The target was a DUF4926 domain-containing protein from Cyanophyceae, with the sequence: MNETIKLLDVVALTEDLPEVNLYRGQVGTIVEILAGGKAFEVEFCDPSGRTYESLGLQPEQFIVLYFAPVSRAYSSFQVNEPR

The starting design was a helical minibinder of 94 residues: SSEAIRRVLEELRRFYEENRKPGRIVRALRKGEEADPKLSREEVKRKLEELYRKMEEIIRNNPEVLGRYGGKIPAFQVFLNTFRAAGEILKELN

Computed backbone of the complex, before any changes:
């Protein structure tokens, strides 16, 4: 069910969470797998790299982002999703 | 290189898998919450000292990648933030 979601995956919110001042599109990082893989602790950093929120989220509340920090011909070597 | 970044990311994944409880303690204390009501102050300190040493070793072994990309790659940002937070908390516990 959530076996493709792993530690340190980068995610974006798919819904607003106004009670904690988070909104759709904000980007975070998975730092802990919770509830046997049914929930995930996500840590949000501001542009200076400071953590400003961390909370448990359900898989339905985010999408996993797949992107390369490197822009050259080695994009196939970026963060892999092992099977 | 992107291969070097990938190797550090995999090392950090293993670190996060292996250190869930002390990582949770750092996140709670950063928010001003209780670490774990069943742990004494000395047990919390010991767990954080162990975590800090492990993080130091990873940084020592990967200075170029974490130095160059620590402010650019989200996974490296959260790792370095956890390291800084753990160090500050340990100073307060001493």
């Amino acid at each position: 069910m959530n076996e493709t979601i792993k530690l340190l995956d980068v995610v974006a919110l798919t819904e607003d969470l106004p009670e904690v001042n988070l909104y759709r599109g904000q980007v975070g990082t998975i730092v802990e797998i919770l509830a046997g893989g049914k929930a995930f602790e996500v840590e949000f950093c501001d542009p200076s790299g400071r953590t400003y929120e961390s909370l448990g989220l359900q898989p339905e509340q985010f999408i996993v982002l797949y992107f390369a920090p490197v822009s050259r011909a080695y994009s196939s070597f970026q963060v892999n999703e092992p099977r | 290189s992107s291969e070097a970044i990938r190797r550090v990311l995999e090392e950090l994944r293993r670190f996060y898998e292996e250190n869930r409880k002390p990582g949770r303690i750092v996140r709670a204390l950063r928010k001003g919450e209780e670490a774990d009501p069943k742990l004494s102050r000395e047990e919390v300190k010991r767990k954080l000292e162990e975590l800090y040493r492990k993080m130091e070793e990873i940084i020592r072994n990967n200075p170029e990648v974490l130095g160059r990309y620590g402010g650019k790659i989200p996974a490296f940002q959260v790792f370095l933030n956890t390291f800084r937070a753990a160090g500050e908390i340990l100073k307060e516990l001493n």

The site lay across several strands of the target and their adjoining loops. Target residues L7, L8, V10, T29 and V31 formed a largely nonpolar patch, bordered by the target's acidic E32, E41 and E43. The binder met this surface with its first and fourth helices. All structures and binding effects described here were computed, and would need confirming by experiment.

Each trial added mutations to the parent, meaning the best design up to that point. Residues belong to the binder unless identified as the target's.

Trial 1 made L9D/K31R in the first helix. L9 had grazed target L8, while K31 had rested against target S54 and hydrogen-bonded to its backbone. In the model, the pair rendered the binder less sticky toward the target, and the parent was kept. The variant had no reliable bound arrangement from which to read new contacts. A carboxylate beside a nonpolar patch may have been costly, but its effect could not be separated from that of the arginine.

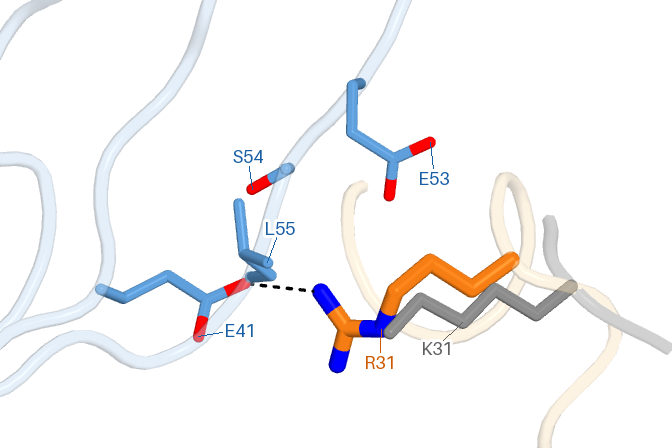
K31R is shown near target E41, E53, S54 and L55, with the old side chain gray, the new one orange and the target's residues blue. These views use one predicted model apiece and draw its polar contacts as dashes; the text goes by what most predictions agree on, which may be fewer bonds.

Trial 2 introduced L9I/R27K/V78Q. L9 had lain at the margin of target L8, and R27 had touched target V31 and formed a salt bridge with target E32. V78, in the fourth helix, had sat against target T29, V31 and E43. Modelling placed the variant below the parent. Its position on the target was uncertain. Glutamine may have brought a polar amide into a space suited to valine, and lysine may have substituted poorly for arginine's broad guanidinium group.

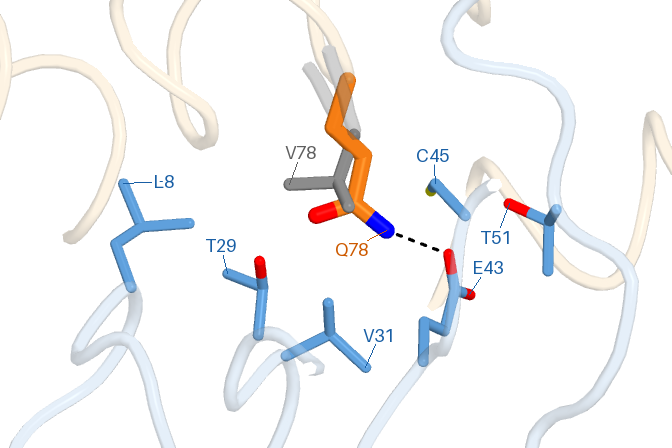
V78Q is shown with target L8, T29, V31, E43, C45 and T51.

Trial 3 combined R27E/A75K, changing the arginine paired with target E32 and a fourth-helix alanine that lay against target L8. The prediction: a far worse binder. No dependable complex emerged, but chemistry suggested two causes. The charge reversal would set one acid against another, and the lysine would crowd a long, charged chain onto a leucine.

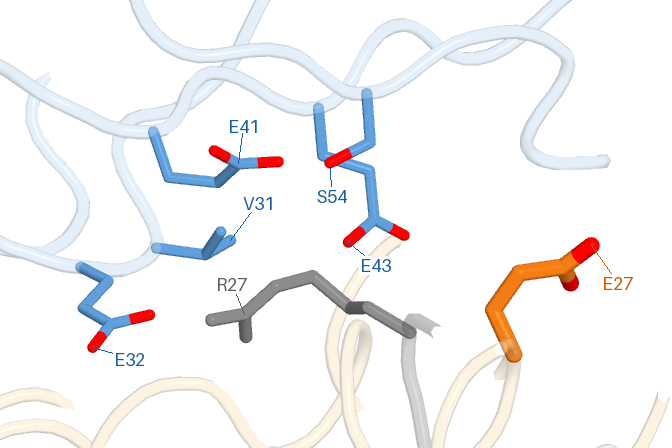
R27E is shown with target V31, E32, E41, E43 and S54, with the variant laid onto the earlier design's pose.

Trial 4 made S2M/K47L, in the first and second helices. Neither original residue had kept steady contact with the target. Compared with the parent, the pair was predicted to enhance affinity, and both mutations were carried forward. The new side chains made no lasting contact either, although R24 now leaned against target E32 and Q77 against target C45. Any benefit was presumably indirect, and the contacts did not reveal how it arose.

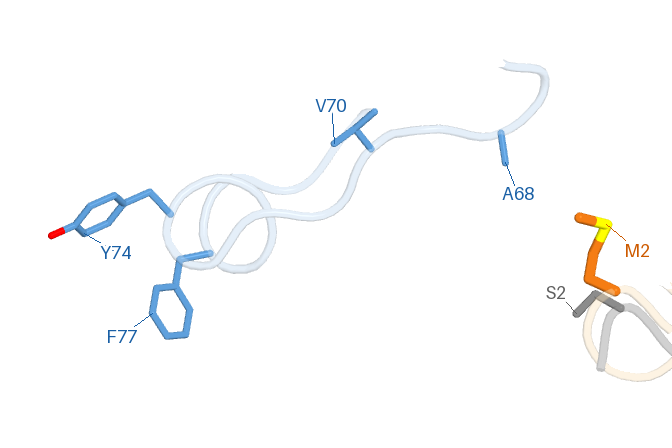
S2M is shown with target A68, V70, Y74 and F77.

Trial 5 placed three aromatic residues in the first helix, R13Y/E17F/R30Y. R13, though close to the like charge of target K6, had hydrogen-bonded to the backbone of target L7, touched target L8 and formed a salt bridge with target D9. E17 had touched target L7, and R30 had paired with target E43. Taken together, the mutations appeared in the calculation to disfavor binding strongly. The variant could not be placed with confidence. Loss of two salt bridges was a plausible cause, since neutral rings cannot replace the charge of arginine.

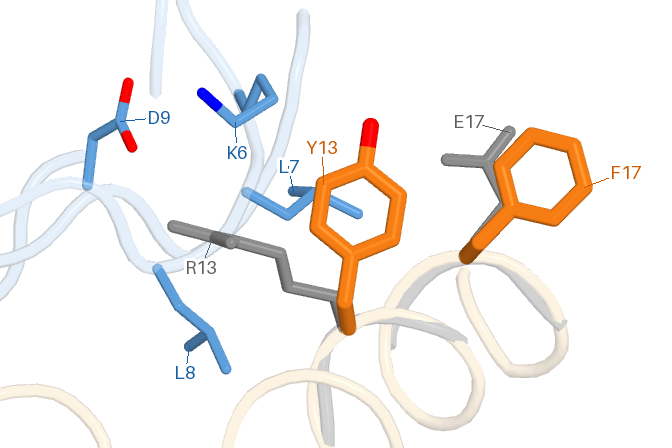
R13Y and E17F are shown with target K6, L7, L8 and D9.

Trial 6 introduced K31Y/A75M/Q77I. In this parent, K31 had engaged target S54 and formed a salt bridge with target E41, A75 had touched target L8, and Q77 had lain against target C45 and G49. In the model, these changes left the binder much less sticky toward the target. No trustworthy contacts could be assigned. Tyrosine removed a positive charge from the acidic border, and methionine may have been too long for the space around position 75.

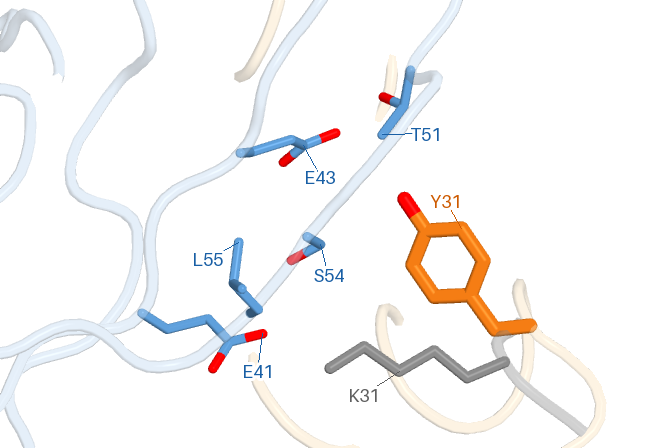
K31Y is shown with target E41, E43, T51, S54 and L55.

Trial 7 made L12F/Q77T, altering a first-helix leucine that touched target L8 and the glutamine beside target C45 and G49. The calculation placed the variant far below the parent. Its binding geometry was unresolved. The rigid phenyl ring may have disturbed the fit around target L8, or threonine, which is short and a poor helix former, may have unsettled the fourth helix.

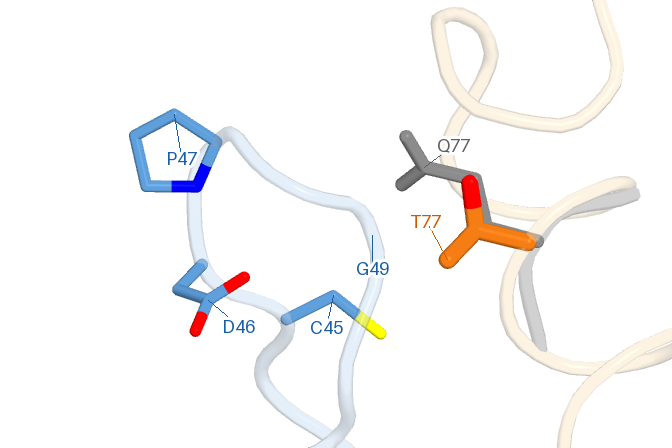
Q77T is shown with target C45, D46, P47 and G49.

Trial 8 combined R13K/R30E. R13 had engaged target L7, L8 and D9, and R30 had formed a salt bridge with target E43. The computed result: a much poorer binder. The model settled on no convincing complex. Glutamate at position 30 would be expected to repel target E43, and because that alone might explain the loss, the trial did not establish whether lysine could serve at position 13.

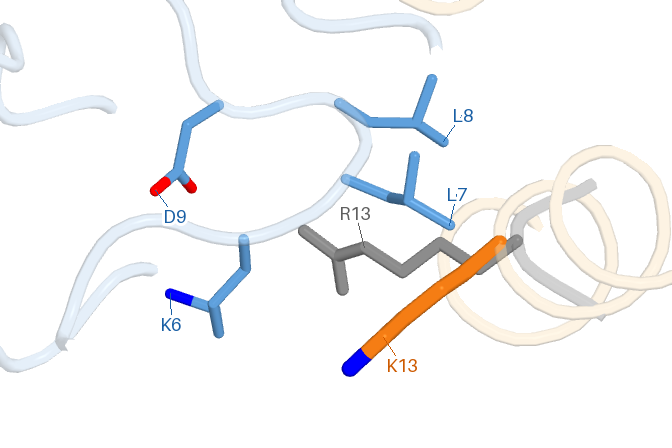
R13K is shown with target K6, L7, L8 and D9.

Trial 9 made P74Q/Q77Y in the fourth helix, where P74 had rested on target V10 and Q77 on target C45 and G49. Relative to the parent, the pair was predicted to reduce affinity sharply. The new contacts were too uncertain to interpret. Proline offers a compact nonpolar surface and restrains the backbone, and glutamine would give up both properties, though the bulky tyrosine could also have been responsible.

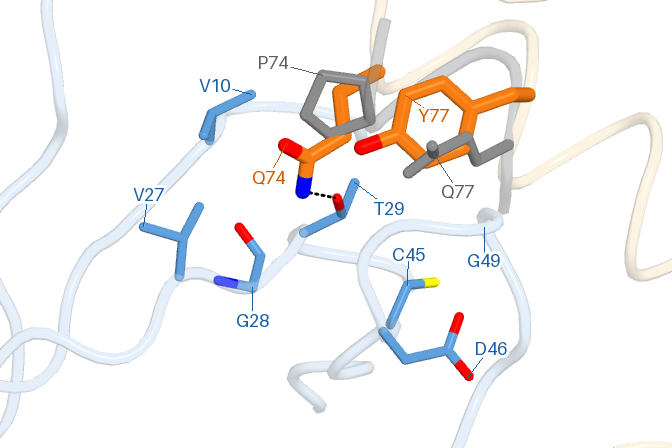
P74Q and Q77Y are shown with target residues including V10, T29, C45 and G49.

Trial 10 introduced I73F/A75P. I73, in the loop before the fourth helix, had made no steady contact, and A75 had touched only target L8. As a pair, the mutations appeared in the model to favor binding, and the variant became the parent. F73 reached target F67, and P75 spread across target L8, V10 and T29, although R24 and R27 lost their close packing against target E32. The gain probably came from covering more nonpolar surface, with one aromatic ring meeting another and proline adding contact without adding length. Neither mutation was tested alone.

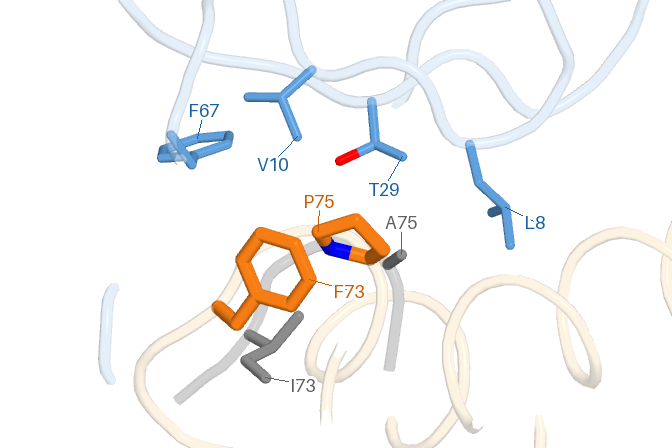
A75P and I73F are shown with target L8, V10, T29 and F67.

Trial 11 made Y16F/E17A in the first helix. Y16 had lain across target L8 and V31, and E17 against target L7. In the model, the binder became neither appreciably more nor less sticky, and the parent was retained. F16 kept both contacts of the tyrosine, while A17 only brushed target L7. This suggested that the ring did the work at position 16, and that neither its hydroxyl nor the glutamate at position 17 was essential here.

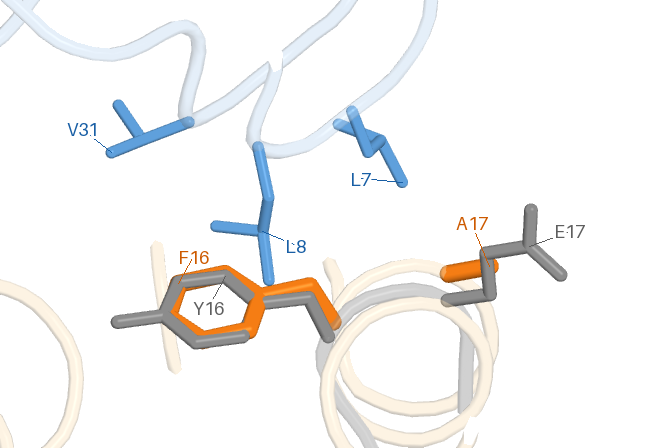
Y16F and E17A are shown with target L7, L8 and V31.

Trial 12 combined Y16F/N81Q. Y16 had touched target L8 and V31, while N81, in the fourth helix, had hydrogen-bonded to target E43 and T51 and touched target G49. Modelling placed the variant well below the parent. Q81 only skimmed target E43, G49, R50 and T51, and F16 lost target V31, although R84 gained a hydrogen bond to the backbone of target G49. In this setting, glutamine's extra methylene may have moved the amide out of register with its partners.

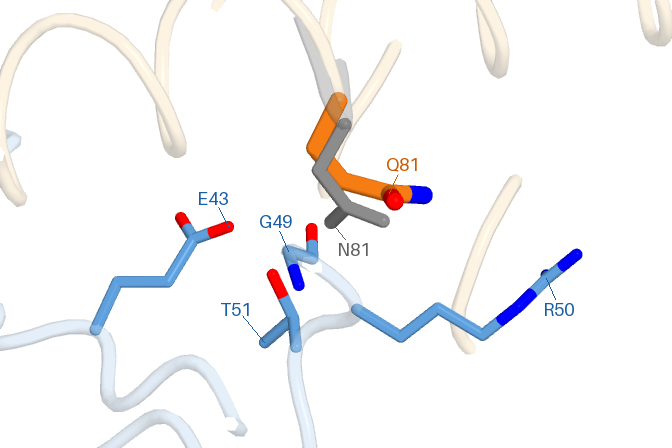
N81Q is shown with target E43, G49, R50 and T51.

Trial 13 joined Y16F/E17A/N81Q, changing the ring on target L8 and V31, the glutamate on target L7 and the asparagine bonded to target E43 and T51. The prediction: a far weaker binder. F16 kept both its contacts this time, while A17 and Q81 made only glancing ones. Since Y16F/E17A had been about neutral, the comparison implicated N81Q in this background, probably because two hydrogen bonds were lost without replacement.

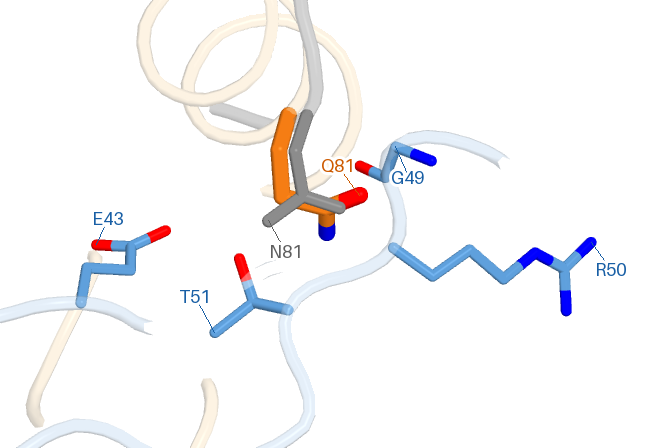
N81Q in the triple mutant is shown with target E43, G49, R50 and T51.

Trial 14 made Y16F/Q77R. In the parent, Y16 had covered target L8 and V31, and Q77 had touched target C45. The pair was predicted to reduce affinity greatly. R77 lay against target C45 and G49, and R27 gained a hydrogen bond to the backbone of target V31, but F16 lost target V31 and P75 lost target T29. Fitting the arginine into the interface may have shifted the binder on the nonpolar patch.

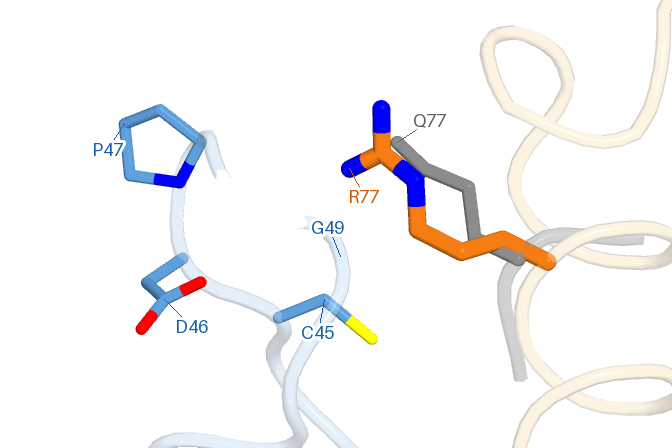
Q77R is shown with target C45, D46, P47 and G49.

Trial 15 introduced G23L/Q77R/N81Q. G23, in the first helix, had made no steady contact, Q77 had touched target C45, and N81 had engaged target E43, G49 and T51. Taken together, the three appeared in the calculation to favor binding, and all were carried forward. Neither L23 nor R77 held a steady contact, and Q81 took over the place against target C45. R27 now touched target E41 and R30 touched target Y52, while K31 lost its salt bridge to target E41 and its packing against target S54.

Two mutations from poorly performing variants were thus accommodated in a new combination. Replacing glycine may have steadied the first helix, or R77 and Q81 may have rearranged favorably when present together. The variant also retained Y16, unlike those earlier ones, so no single mutation could be credited.

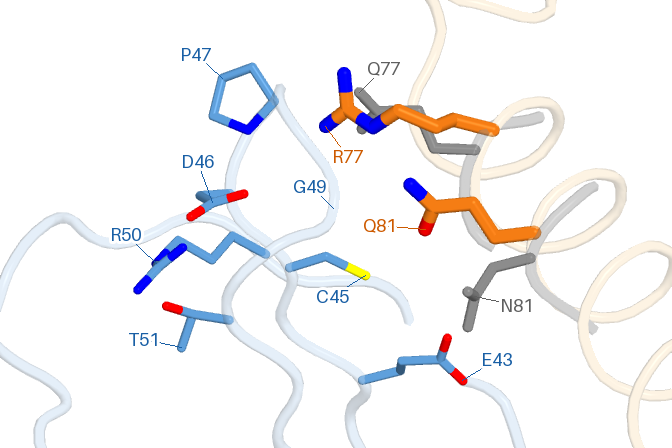
N81Q and Q77R are shown with target residues including E43, C45, G49 and T51.

Trial 16 made R13T/R30K/P75E. R13 had contacted target K6 through D9, R30 had engaged target E43 and Y52, and P75 had covered target L8, V10 and T29. In the model, the changes rendered the binder far less sticky toward the target, and they were discarded. No reliable bound structure was obtained. Glutamate would bring a charge onto the nonpolar patch, and threonine was probably too short to reproduce the interactions of R13.

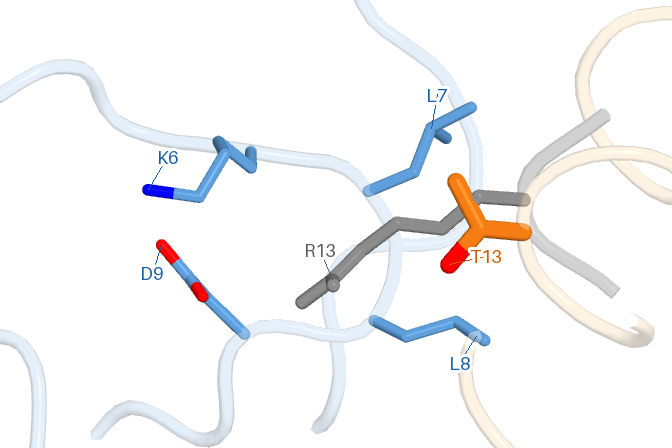
R13T is shown with target K6, L7, L8 and D9.

The best design was that of trial 15, which carried S2M/G23L/K47L/I73F/A75P/Q77R/N81Q. Its interface was modelled with confidence, and it was predicted to bind far better than the starting design.

Its sequence was: SMEAIRRVLEELRRFYEENRKPLRIVRALRKGEEADPKLSREEVKRLLEELYRKMEEIIRNNPEVLGRYGGKFPPFRVFLQTFRAAGEILKELN

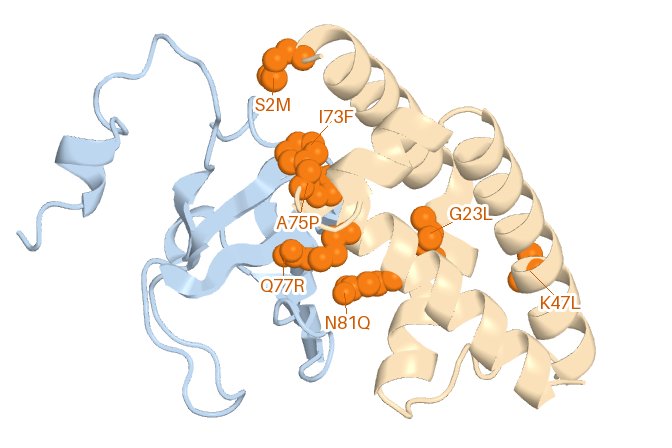
The whole final complex is shown with the target pale blue, the binder pale orange and the side chains that differ from the start as orange spheres.

For this target, the predictions favored a close nonpolar fit bordered by positive charge. L9, L12 and an aromatic ring at position 16 gathered around target L8, the compact P74, P75 and V78 covered target V10 and T29 between them, and F73 met target F67. Around this center, R13 paired with target D9 and bonded to the backbone of target L7. R20, R24 and R27 paired with target E32, R30 paired with target E43, and K31 bonded to the backbone of target S54. Positions 77 and 81 were best chosen together: the models favored Q77 with N81, or R77 with Q81 in the presence of L23 and Y16.

The predictions disfavored variants with acids at positions 27 or 30, replacements for R13, long or charged side chains at position 75, or polar ones at positions 9, 74 or 78. Each of those changes came with others, so they are best treated as cautions about chemistry: keep charge off the nonpolar patch, and keep basic side chains facing the acids around it.